# Mutating a minibinder against an alpha/beta hydrolase

The target is an alpha/beta hydrolase family protein from Actinomycetes.

Target sequence: MTTLFVHGADGYEDDQSMVAVLRGRDRVRMPAMPTDMRHAAWAMVVADHLVDDVTAVVGHSFGGSTLLRMAAEGMLGGRRVIALAAPDWGPDGWDVADYALPERVPDDVGARVALHHCLDDTEVPPEHLDLLASRLPGAAVTRHPSGGHQLEGPAIEAVADTLR

Starting binder sequence: SRILRYLKYFREEANNGGMDEIKAVVLVMKLVGIRQKRKYAGSEELSDLVDDFIDAAKSFRKDGDTEELKEALEDLIEFFEEADQ

Predicted structure:
Amino acid sequence: MTTLFVHGADGYEDDQSMVAVLRGRDRVRMPAMPTDMRHAAWAMVVADHLVDDVTAVVGHSFGGSTLLRMAAEGMLGGRRVIALAAPDWGPDGWDVADYALPERVPDDVGARVALHHCLDDTEVPPEHLDLLASRLPGAAVTRHPSGGHQLEGPAIEAVADTLR
Amino acid sequence: SRILRYLKYFREEANNGGMDEIKAVVLVMKLVGIRQKRKYAGSEELSDLVDDFIDAAKSFRKDGDTEELKEALEDLIEFFEEADQ
Repeated sequence: MTTLFVHGADGYEDDQSMVAVLRGRDRVRMPAMPTDMRHAAWAMVVADHLVDDVTAVVGHSFGGSTLLRMAAEGMLGGRRVIALAAPDWGPDGWDVADYALPERVPDDVGARVALHHCLDDTEVPPEHLDLLASRLPGAAVTRHPSGGHQLEGPAIEAVADTLR
Repeated sequence: SRILRYLKYFREEANNGGMDEIKAVVLVMKLVGIRQKRKYAGSEELSDLVDDFIDAAKSFRKDGDTEELKEALEDLIEFFEEADQ
């Protein structure tokens, strides 16, 4: 069983320590994402790595946005989707249509989603978690008291424990 | 620093025709977050530079012109290079 990890914007190196914690619990593969940040470009690379042994997908920040949009489009099959510190791209969030989720994602899709956000995140304000949760009824939602945008410390450990 | 790496990456994208509204929005939100950190609280210089970048990003999203965006990026890079001293 393999977890596919999608790093944040220009985050391949920055997310290595987070991936190292996850690798204590599961096999984790993190492909390098393209500099072209359009959803179609990032989604194509993710899709190329969705081989049969991938049972969970984890995305940090912009990588989480990519995975949530793919989930809403039916591109992830029955895989678990875990979004870490992901922004909402709807009108009340960052307001970019290419990454905006529908107002309400189907319940069976949301049921496979877990959303994690640290309350002390200064890069993506935790209010984005509320926006995403409103679009994903049925998603598991975890608010961590600390850890910042990188979920450092207990937050990323808690995420890793869910992969077992 | 992480913000300097982002600023330099986006400067390269702006110079090479790779800038788009997604990248501009991501950088605005990171700069707003950095401006609120205790280390930079009360810095009028940083606040003005972030406001300049926000205005340049709005202009870029409206008409695709990257010149103000490039200028705002250079000013922010200089600020953070000096702050890291």

All structures and changes in binding described here come from computation, not from measurement.

1. Glycine 33, in the binder's second helix, only grazes target Thr122. How does mutating it to histidine alter the interaction? The predicted interaction is diminished, and the starting design remains the current lead. His33 lies against target Glu123 and hydrogen-bonds to it, while binder Ile22 adds a contact with target Asp98. These gains do not explain the decline, though there may be little room for a side chain here.

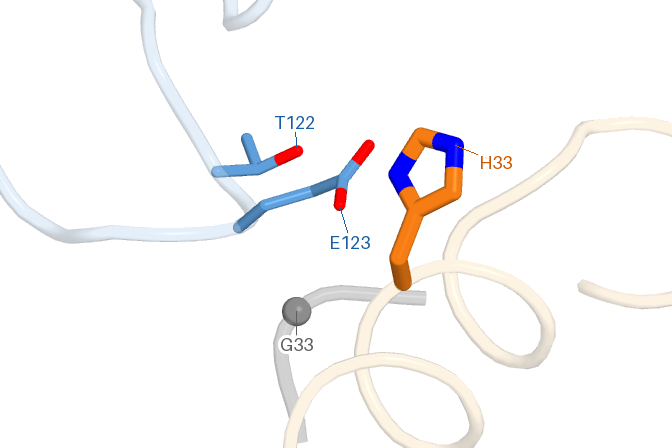
Glycine 33 to histidine near target Thr122 and Glu123, with the old residue in gray, the new one in orange and the target's residues in blue. These views use one predicted model apiece and draw its polar contacts as dashes; the text goes by what most predictions agree on, which may be fewer bonds.

2. In the same helix, Val25 rests against target Trp89, Trp94 and Val96, and Lys30 forms a salt bridge with target Glu123. What is the consequence of mutating valine 25 to isoleucine and lysine 30 to arginine? Predicted binding is reduced. Arg30 keeps the salt bridge and Ile25 keeps both tryptophans, but the Val96 contact passes to binder Ile22. The larger side chains may fit less neatly, although neither can be blamed individually.

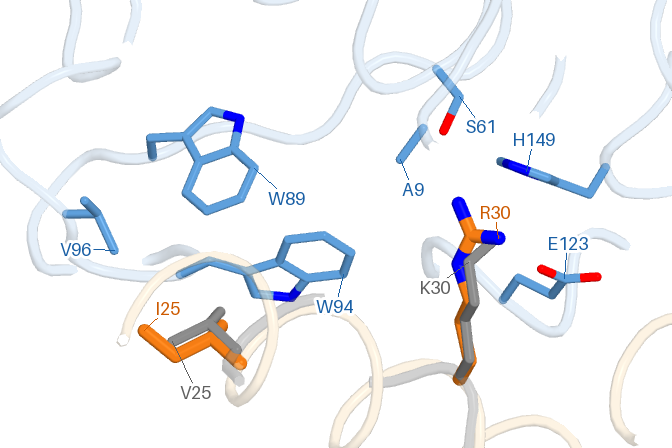
Valine 25 to isoleucine and lysine 30 to arginine, with target residues including Trp89, Trp94, Val96 and Glu123.

3. Glu13, in the binder's first helix, brushes target Thr35, and Glu21, in the second, leans on target Val96. Is a variant with glutamate 13 to lysine and glutamate 21 to glutamine affinity-enhancing, affinity-reducing or neutral? It is predicted to be strongly affinity-reducing. The binder can no longer be placed reliably on the target, so there are no new contacts to interpret. Both mutations remove a negative charge, but their effects cannot be separated.

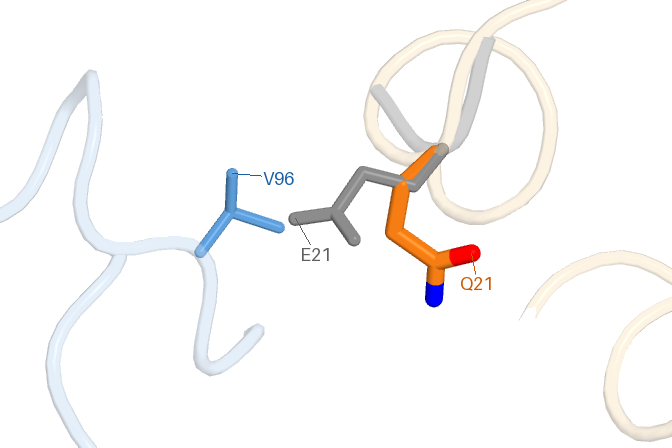
Glutamate 21 to glutamine beside target Val96, with the variant overlaid on the earlier design's pose.

4. How does mutating glutamate 21 to aspartate, which shortens the binder side chain lying on target Val96, alter the interaction? The modelled interaction is enhanced, and this variant becomes the current lead. Asp21 only skims Val96. Binder Lys30 trades its salt bridge with target Glu123 for a hydrogen bond to the backbone of target Ala9, binder Met29 reaches Glu123, and binder Lys23 eases off target Met37. The shorter acid may let the helix settle differently while preserving its charge.

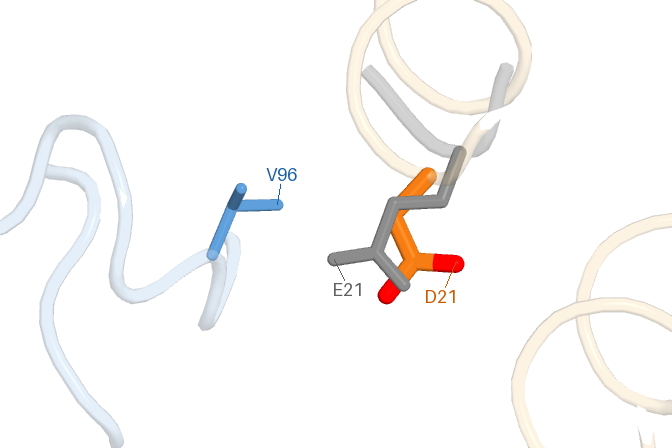
Glutamate 21 to aspartate beside target Val96.

5. Binder Lys30 now hydrogen-bonds to the backbone of target Ala9. What follows from mutating lysine 30 to arginine on its own? Binding is expected to weaken. Arg30 retains that bond and restores the salt bridge with target Glu123, so the contacts alone do not account for the result. The broad guanidinium group may suit this space less well than lysine's compact amine.

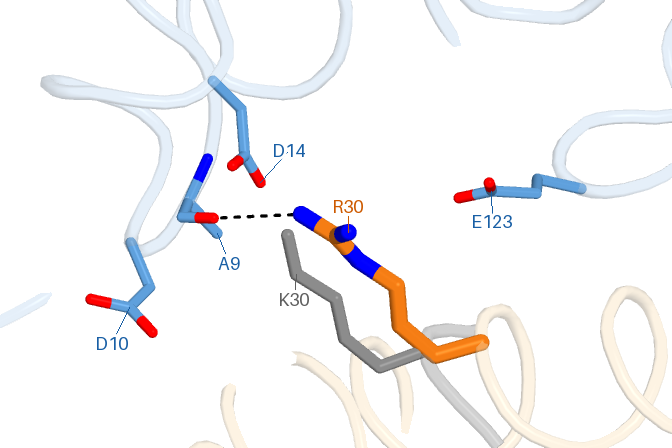
Lysine 30 to arginine, with target Ala9, Asp10, Asp14 and Glu123.

6. Arg2, at the start of the binder's first helix, forms a salt bridge with target Asp14, while binder Asp21 just reaches target Val96. How would you classify a variant with arginine 2 to histidine and aspartate 21 to isoleucine? It is strongly affinity-reducing in the prediction. Ile21 sits more fully against Val96, but His2 has no lasting hold on the target. Histidine is shorter and mostly uncharged, so the lost salt bridge is a plausible cause, though Ile21 may contribute.

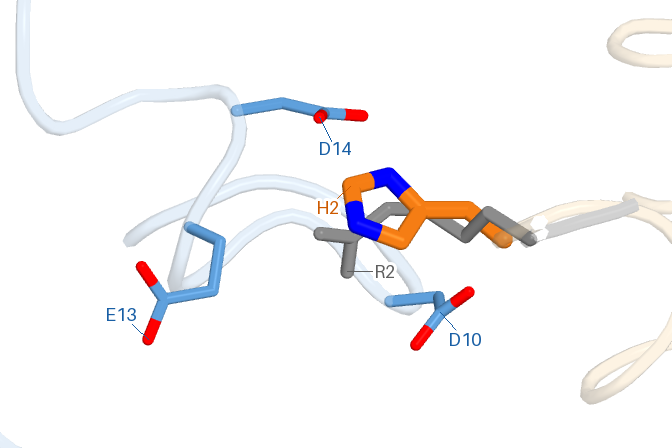
Arginine 2 to histidine, with target Asp10, Glu13 and Asp14.

7. In the current lead, Gly33 makes glancing contact with target Glu123. How does mutating glycine 33 to asparagine alter the interaction? The computed interaction is greatly diminished. Asn33 hydrogen-bonds to target Thr122 and presses on Glu123. Binder Met29 loses Glu123, binder Lys30 regains its salt bridge to that residue, and binder Val25 picks up target Val96. Since histidine also adds contacts here and fares poorly, glycine probably helps by leaving room beside this target loop.

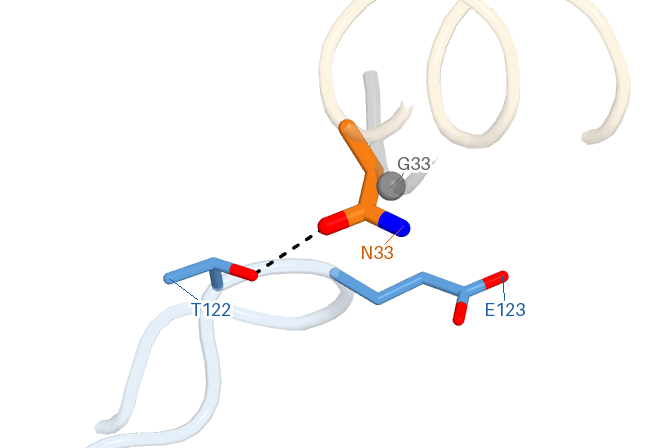
Glycine 33 to asparagine beside target Thr122 and Glu123.

8. Arg61, in the binder's third helix, hydrogen-bonds to the backbone of target Trp94 and Asp95. What is the binding consequence of arginine 61 to lysine? Predicted binding is reduced. Lys61 keeps only the bond to Asp95. The charge is unchanged, so the likely difference is geometry: arginine's forked tip can donate to neighbouring carbonyls more readily than a single amine can.

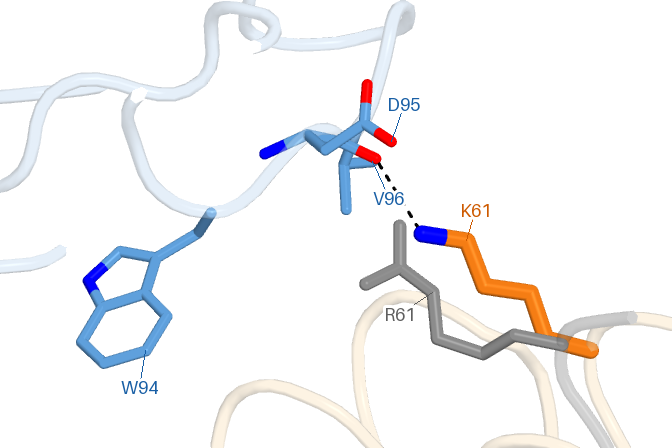
Arginine 61 to lysine, with target Trp94, Asp95 and Val96.

9. Tyr9, in the binder's first helix, grazes target Thr35, and Val26, in the second, nestles against target Ala9, Met37 and Phe62. Do tyrosine 9 to leucine and valine 26 to tyrosine together raise affinity, lower it or leave it alone? They are predicted to lower it. Leu9 meets target Asp10, Tyr26 adds target Trp89 and Trp94 to valine's contacts, and binder Arg2 and Arg5 gain salt bridges. However, binder Val25, Met29 and Lys30 lose target Trp89, Glu123 and Ala9 respectively. The large ring may displace its neighbours, though the paired mutation leaves this uncertain.

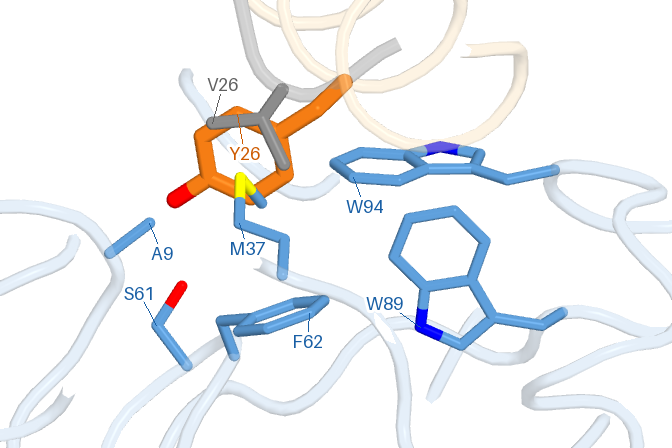
Valine 26 to tyrosine among target Ala9, Met37, Phe62, Trp89 and Trp94.

10. How does mutating arginine 61 to phenylalanine, at the binder position bonded to the backbone of target Trp94 and Asp95, alter the interaction? The predicted interaction is sharply diminished, and no dependable bound arrangement emerges. A phenyl ring cannot donate hydrogen bonds to those carbonyls, so the binder probably loses an anchor.

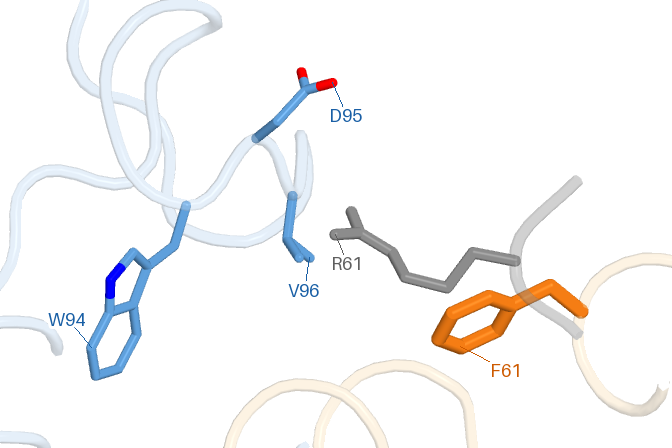
Arginine 61 to phenylalanine, with target Trp94, Asp95 and Val96.

11. Asn15, in the binder's first helix, makes no persistent contact with the target. What does asparagine 15 to tyrosine do to binding? Predicted binding is enhanced, and the variant becomes the current lead, carrying both Asp21 and Tyr15. Tyr15 also stays clear of the target, so the contacts offer no explanation. An indirect effect is possible, since tyrosine generally suits a helix somewhat better than asparagine does.

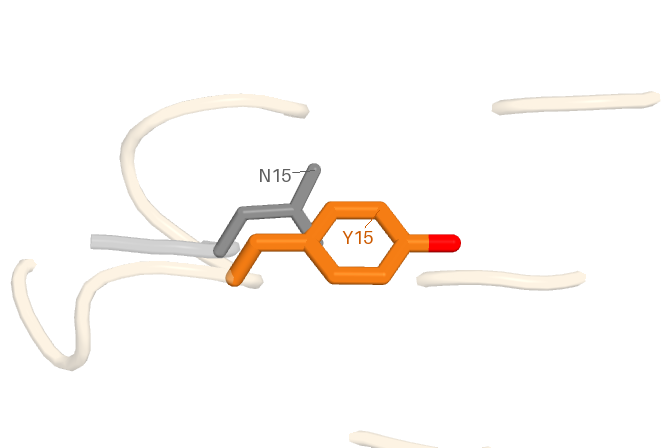
Asparagine 15 to tyrosine, with no target residue near enough to be drawn.

12. Binder Lys23 lightly touches target Met37, and binder Arg61 still holds the backbone of target Trp94 and Asp95. How would you classify a variant with lysine 23 to asparagine and arginine 61 to glutamine? It is predicted to be strongly affinity-reducing. Asn23 keeps the faint contact, but Gln61 bonds only to Trp94. Binder Tyr9 and Ile22 gain contacts with target Thr35 and Val96 respectively. The shorter, neutral glutamine is a likely culprit given the other results at 61, although Asn23 may share responsibility.

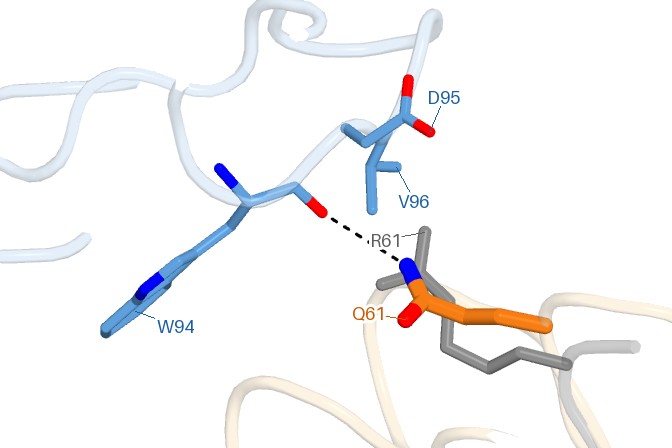
Arginine 61 to glutamine, with target Trp94, Asp95 and Val96.

13. In the current lead's second helix, Asp21 rests on target Val96 and Val32 skims target Thr122. How do aspartate 21 to tyrosine and valine 32 to leucine alter the interaction? The modelled interaction is greatly diminished, and the binder's placement becomes uncertain. Both mutations add bulk and one removes a charge. Either could unseat the helix, and this variant cannot tell them apart.

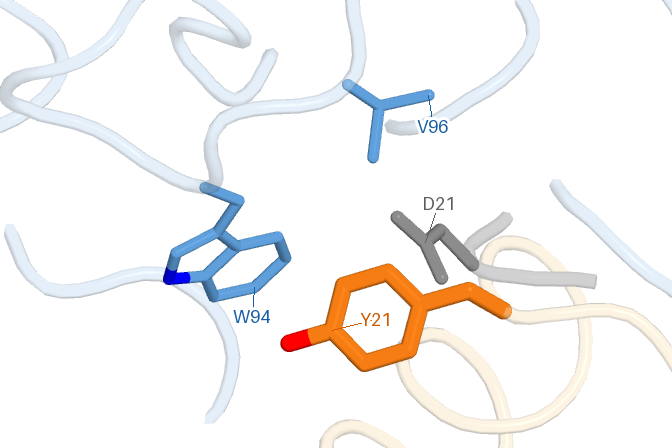
Aspartate 21 to tyrosine near target Trp94 and Val96.

14. Ile54, in the binder's third helix, has no consistent contact with the target. What is the consequence of isoleucine 54 to lysine? Predicted binding falls steeply. Lys54 does not engage the target either, yet binder Val26 loses target Phe62, and binder Ile22 exchanges target Asp98 for Trp89. Isoleucine may support the packing between the binder's helices, which a charged side chain would disturb.

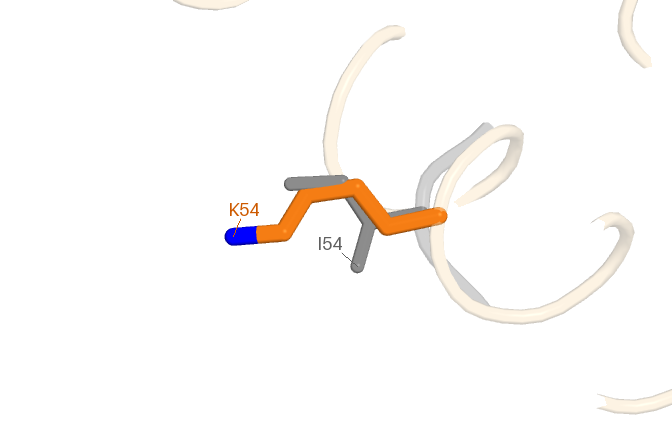
Isoleucine 54 to lysine, with no target residue within drawing range.

15. Binder Val25 lies against target Trp89 and Trp94. Is valine 25 to alanine affinity-enhancing, affinity-reducing or neutral? The prediction is strongly affinity-reducing. Ala25 keeps Trp89 but loses Trp94, while binder Val26 gains target Ala9. A lone methyl group is probably too small to cover both rings. The earlier isoleucine variant, though paired with another mutation, gives no sign that a larger residue helps.

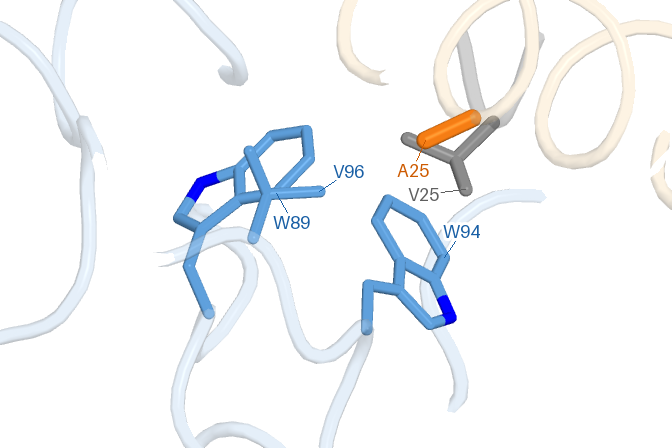
Valine 25 to alanine, with target Trp89, Trp94 and Val96.

16. Binder Arg2 now forms salt bridges with target Asp10, Glu13 and Asp14. How does arginine 2 to proline alter the interaction? The computed interaction is much diminished. Pro2 makes no sustained contact with the target. As with histidine here, the likely cost is the loss of a long, positive side chain facing an acidic loop.

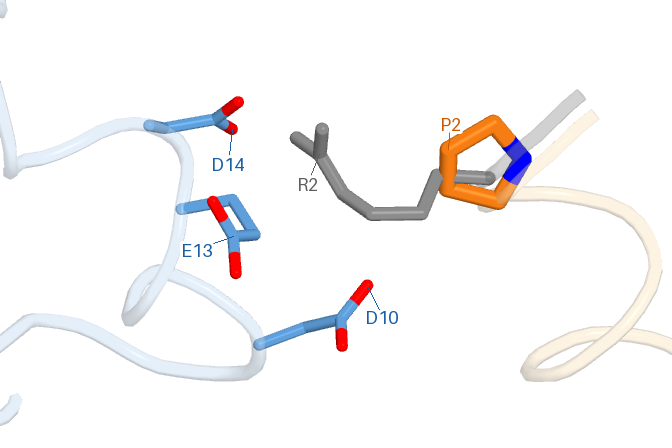
Arginine 2 to proline, with target Asp10, Glu13 and Asp14.

17. In the binder's second helix, Met29 lies against target Trp94, Glu123 and Val124, and Val32 brushes target Thr122. What is the binding consequence of methionine 29 to serine and valine 32 to serine? Predicted binding is enhanced, and this variant becomes the current lead. Ser29 gives up Val124 but keeps Trp94 and hydrogen-bonds to the backbone of Glu123, while Ser32 still brushes Thr122. Binder Ile22 gains target Trp89, and binder Val25 gains target Val96. Small polar residues may let the helix sit more snugly, although the credit belongs to the pair.

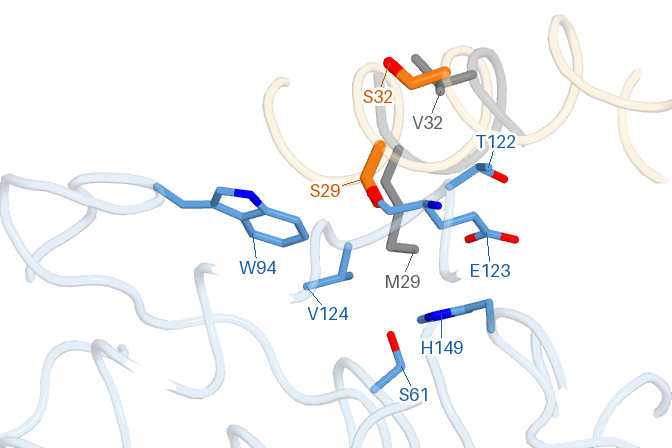
Methionine 29 to serine and valine 32 to serine, with target residues including Trp94, Thr122, Glu123 and Val124.

18. Binder Arg61 continues to bond to the backbone of target Trp94 and Asp95. How would you classify arginine 61 to leucine? It is predicted to be strongly affinity-reducing. Leu61 loses steady contact with the target, and binder Val25 slips off target Trp89 and Val96. Binder Asp20 and Asp21 form salt bridges with target Arg38, which binder Ile22 also touches. Without its hydrogen-bonding anchor, the binder appears to shift, and the new contacts do not compensate.

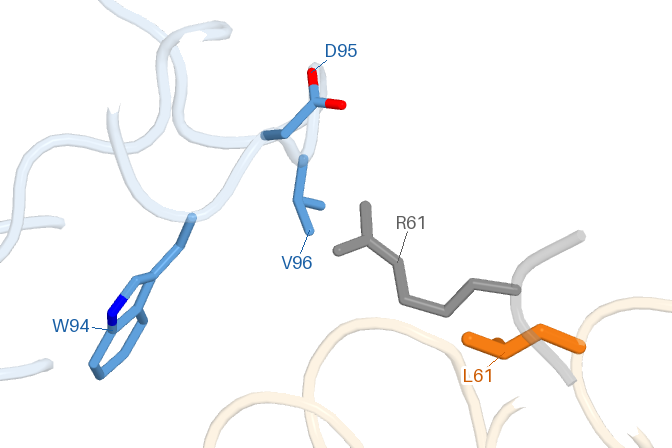
Arginine 61 to leucine, with target Trp94, Asp95 and Val96.

The best design overall is variant 17, which carries asparagine 15 to tyrosine, glutamate 21 to aspartate, methionine 29 to serine and valine 32 to serine. Its interface is modelled with confidence, and its predicted binding is far better than that of the starting design.

Final binder sequence: SRILRYLKYFREEAYNGGMDDIKAVVLVSKLSGIRQKRKYAGSEELSDLVDDFIDAAKSFRKDGDTEELKEALEDLIEFFEEADQ

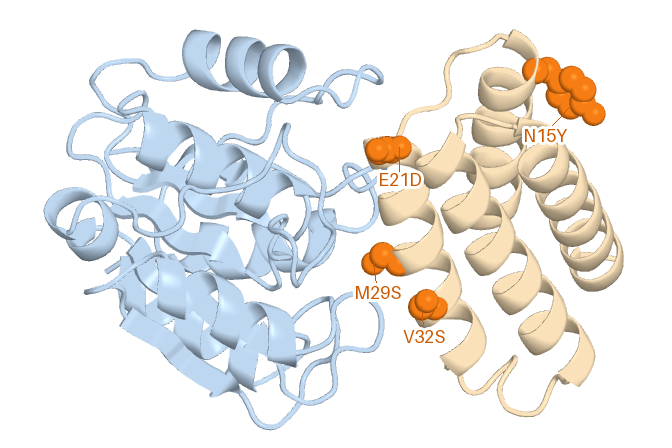
The whole final complex, with the target in pale blue, the binder in pale orange and the side chains that differ from the start as orange spheres.

Against this target, the predictions favor a second helix with modestly sized hydrophobic residues facing the aromatic patch. Binder Ile22, never mutated here, contacts target Met37, Phe62, Trp89, Asp98 and Tyr99. Binder Val25 covers target Trp89, Trp94 and Val96, and binder Val26 meets target Met37 and Phe62. Along the same helix, the predictions prefer a short acid at 21, serines at 29 and 32 as a pair, lysine at 30 for the backbone of target Ala9, and glycine at 33.

They also favor two flanking arginines on the binder: Arg2 at the target's acidic loop around Asp14, and Arg61 at the backbone of target Trp94 and Asp95. Away from the interface, they prefer tyrosine to asparagine at 15 and isoleucine to lysine at 54. The changes to avoid are replacing either arginine, shrinking Val25, substituting arginine at 30, and adding bulk near target Thr122 and Glu123, where even a new hydrogen bond can accompany weaker predicted binding.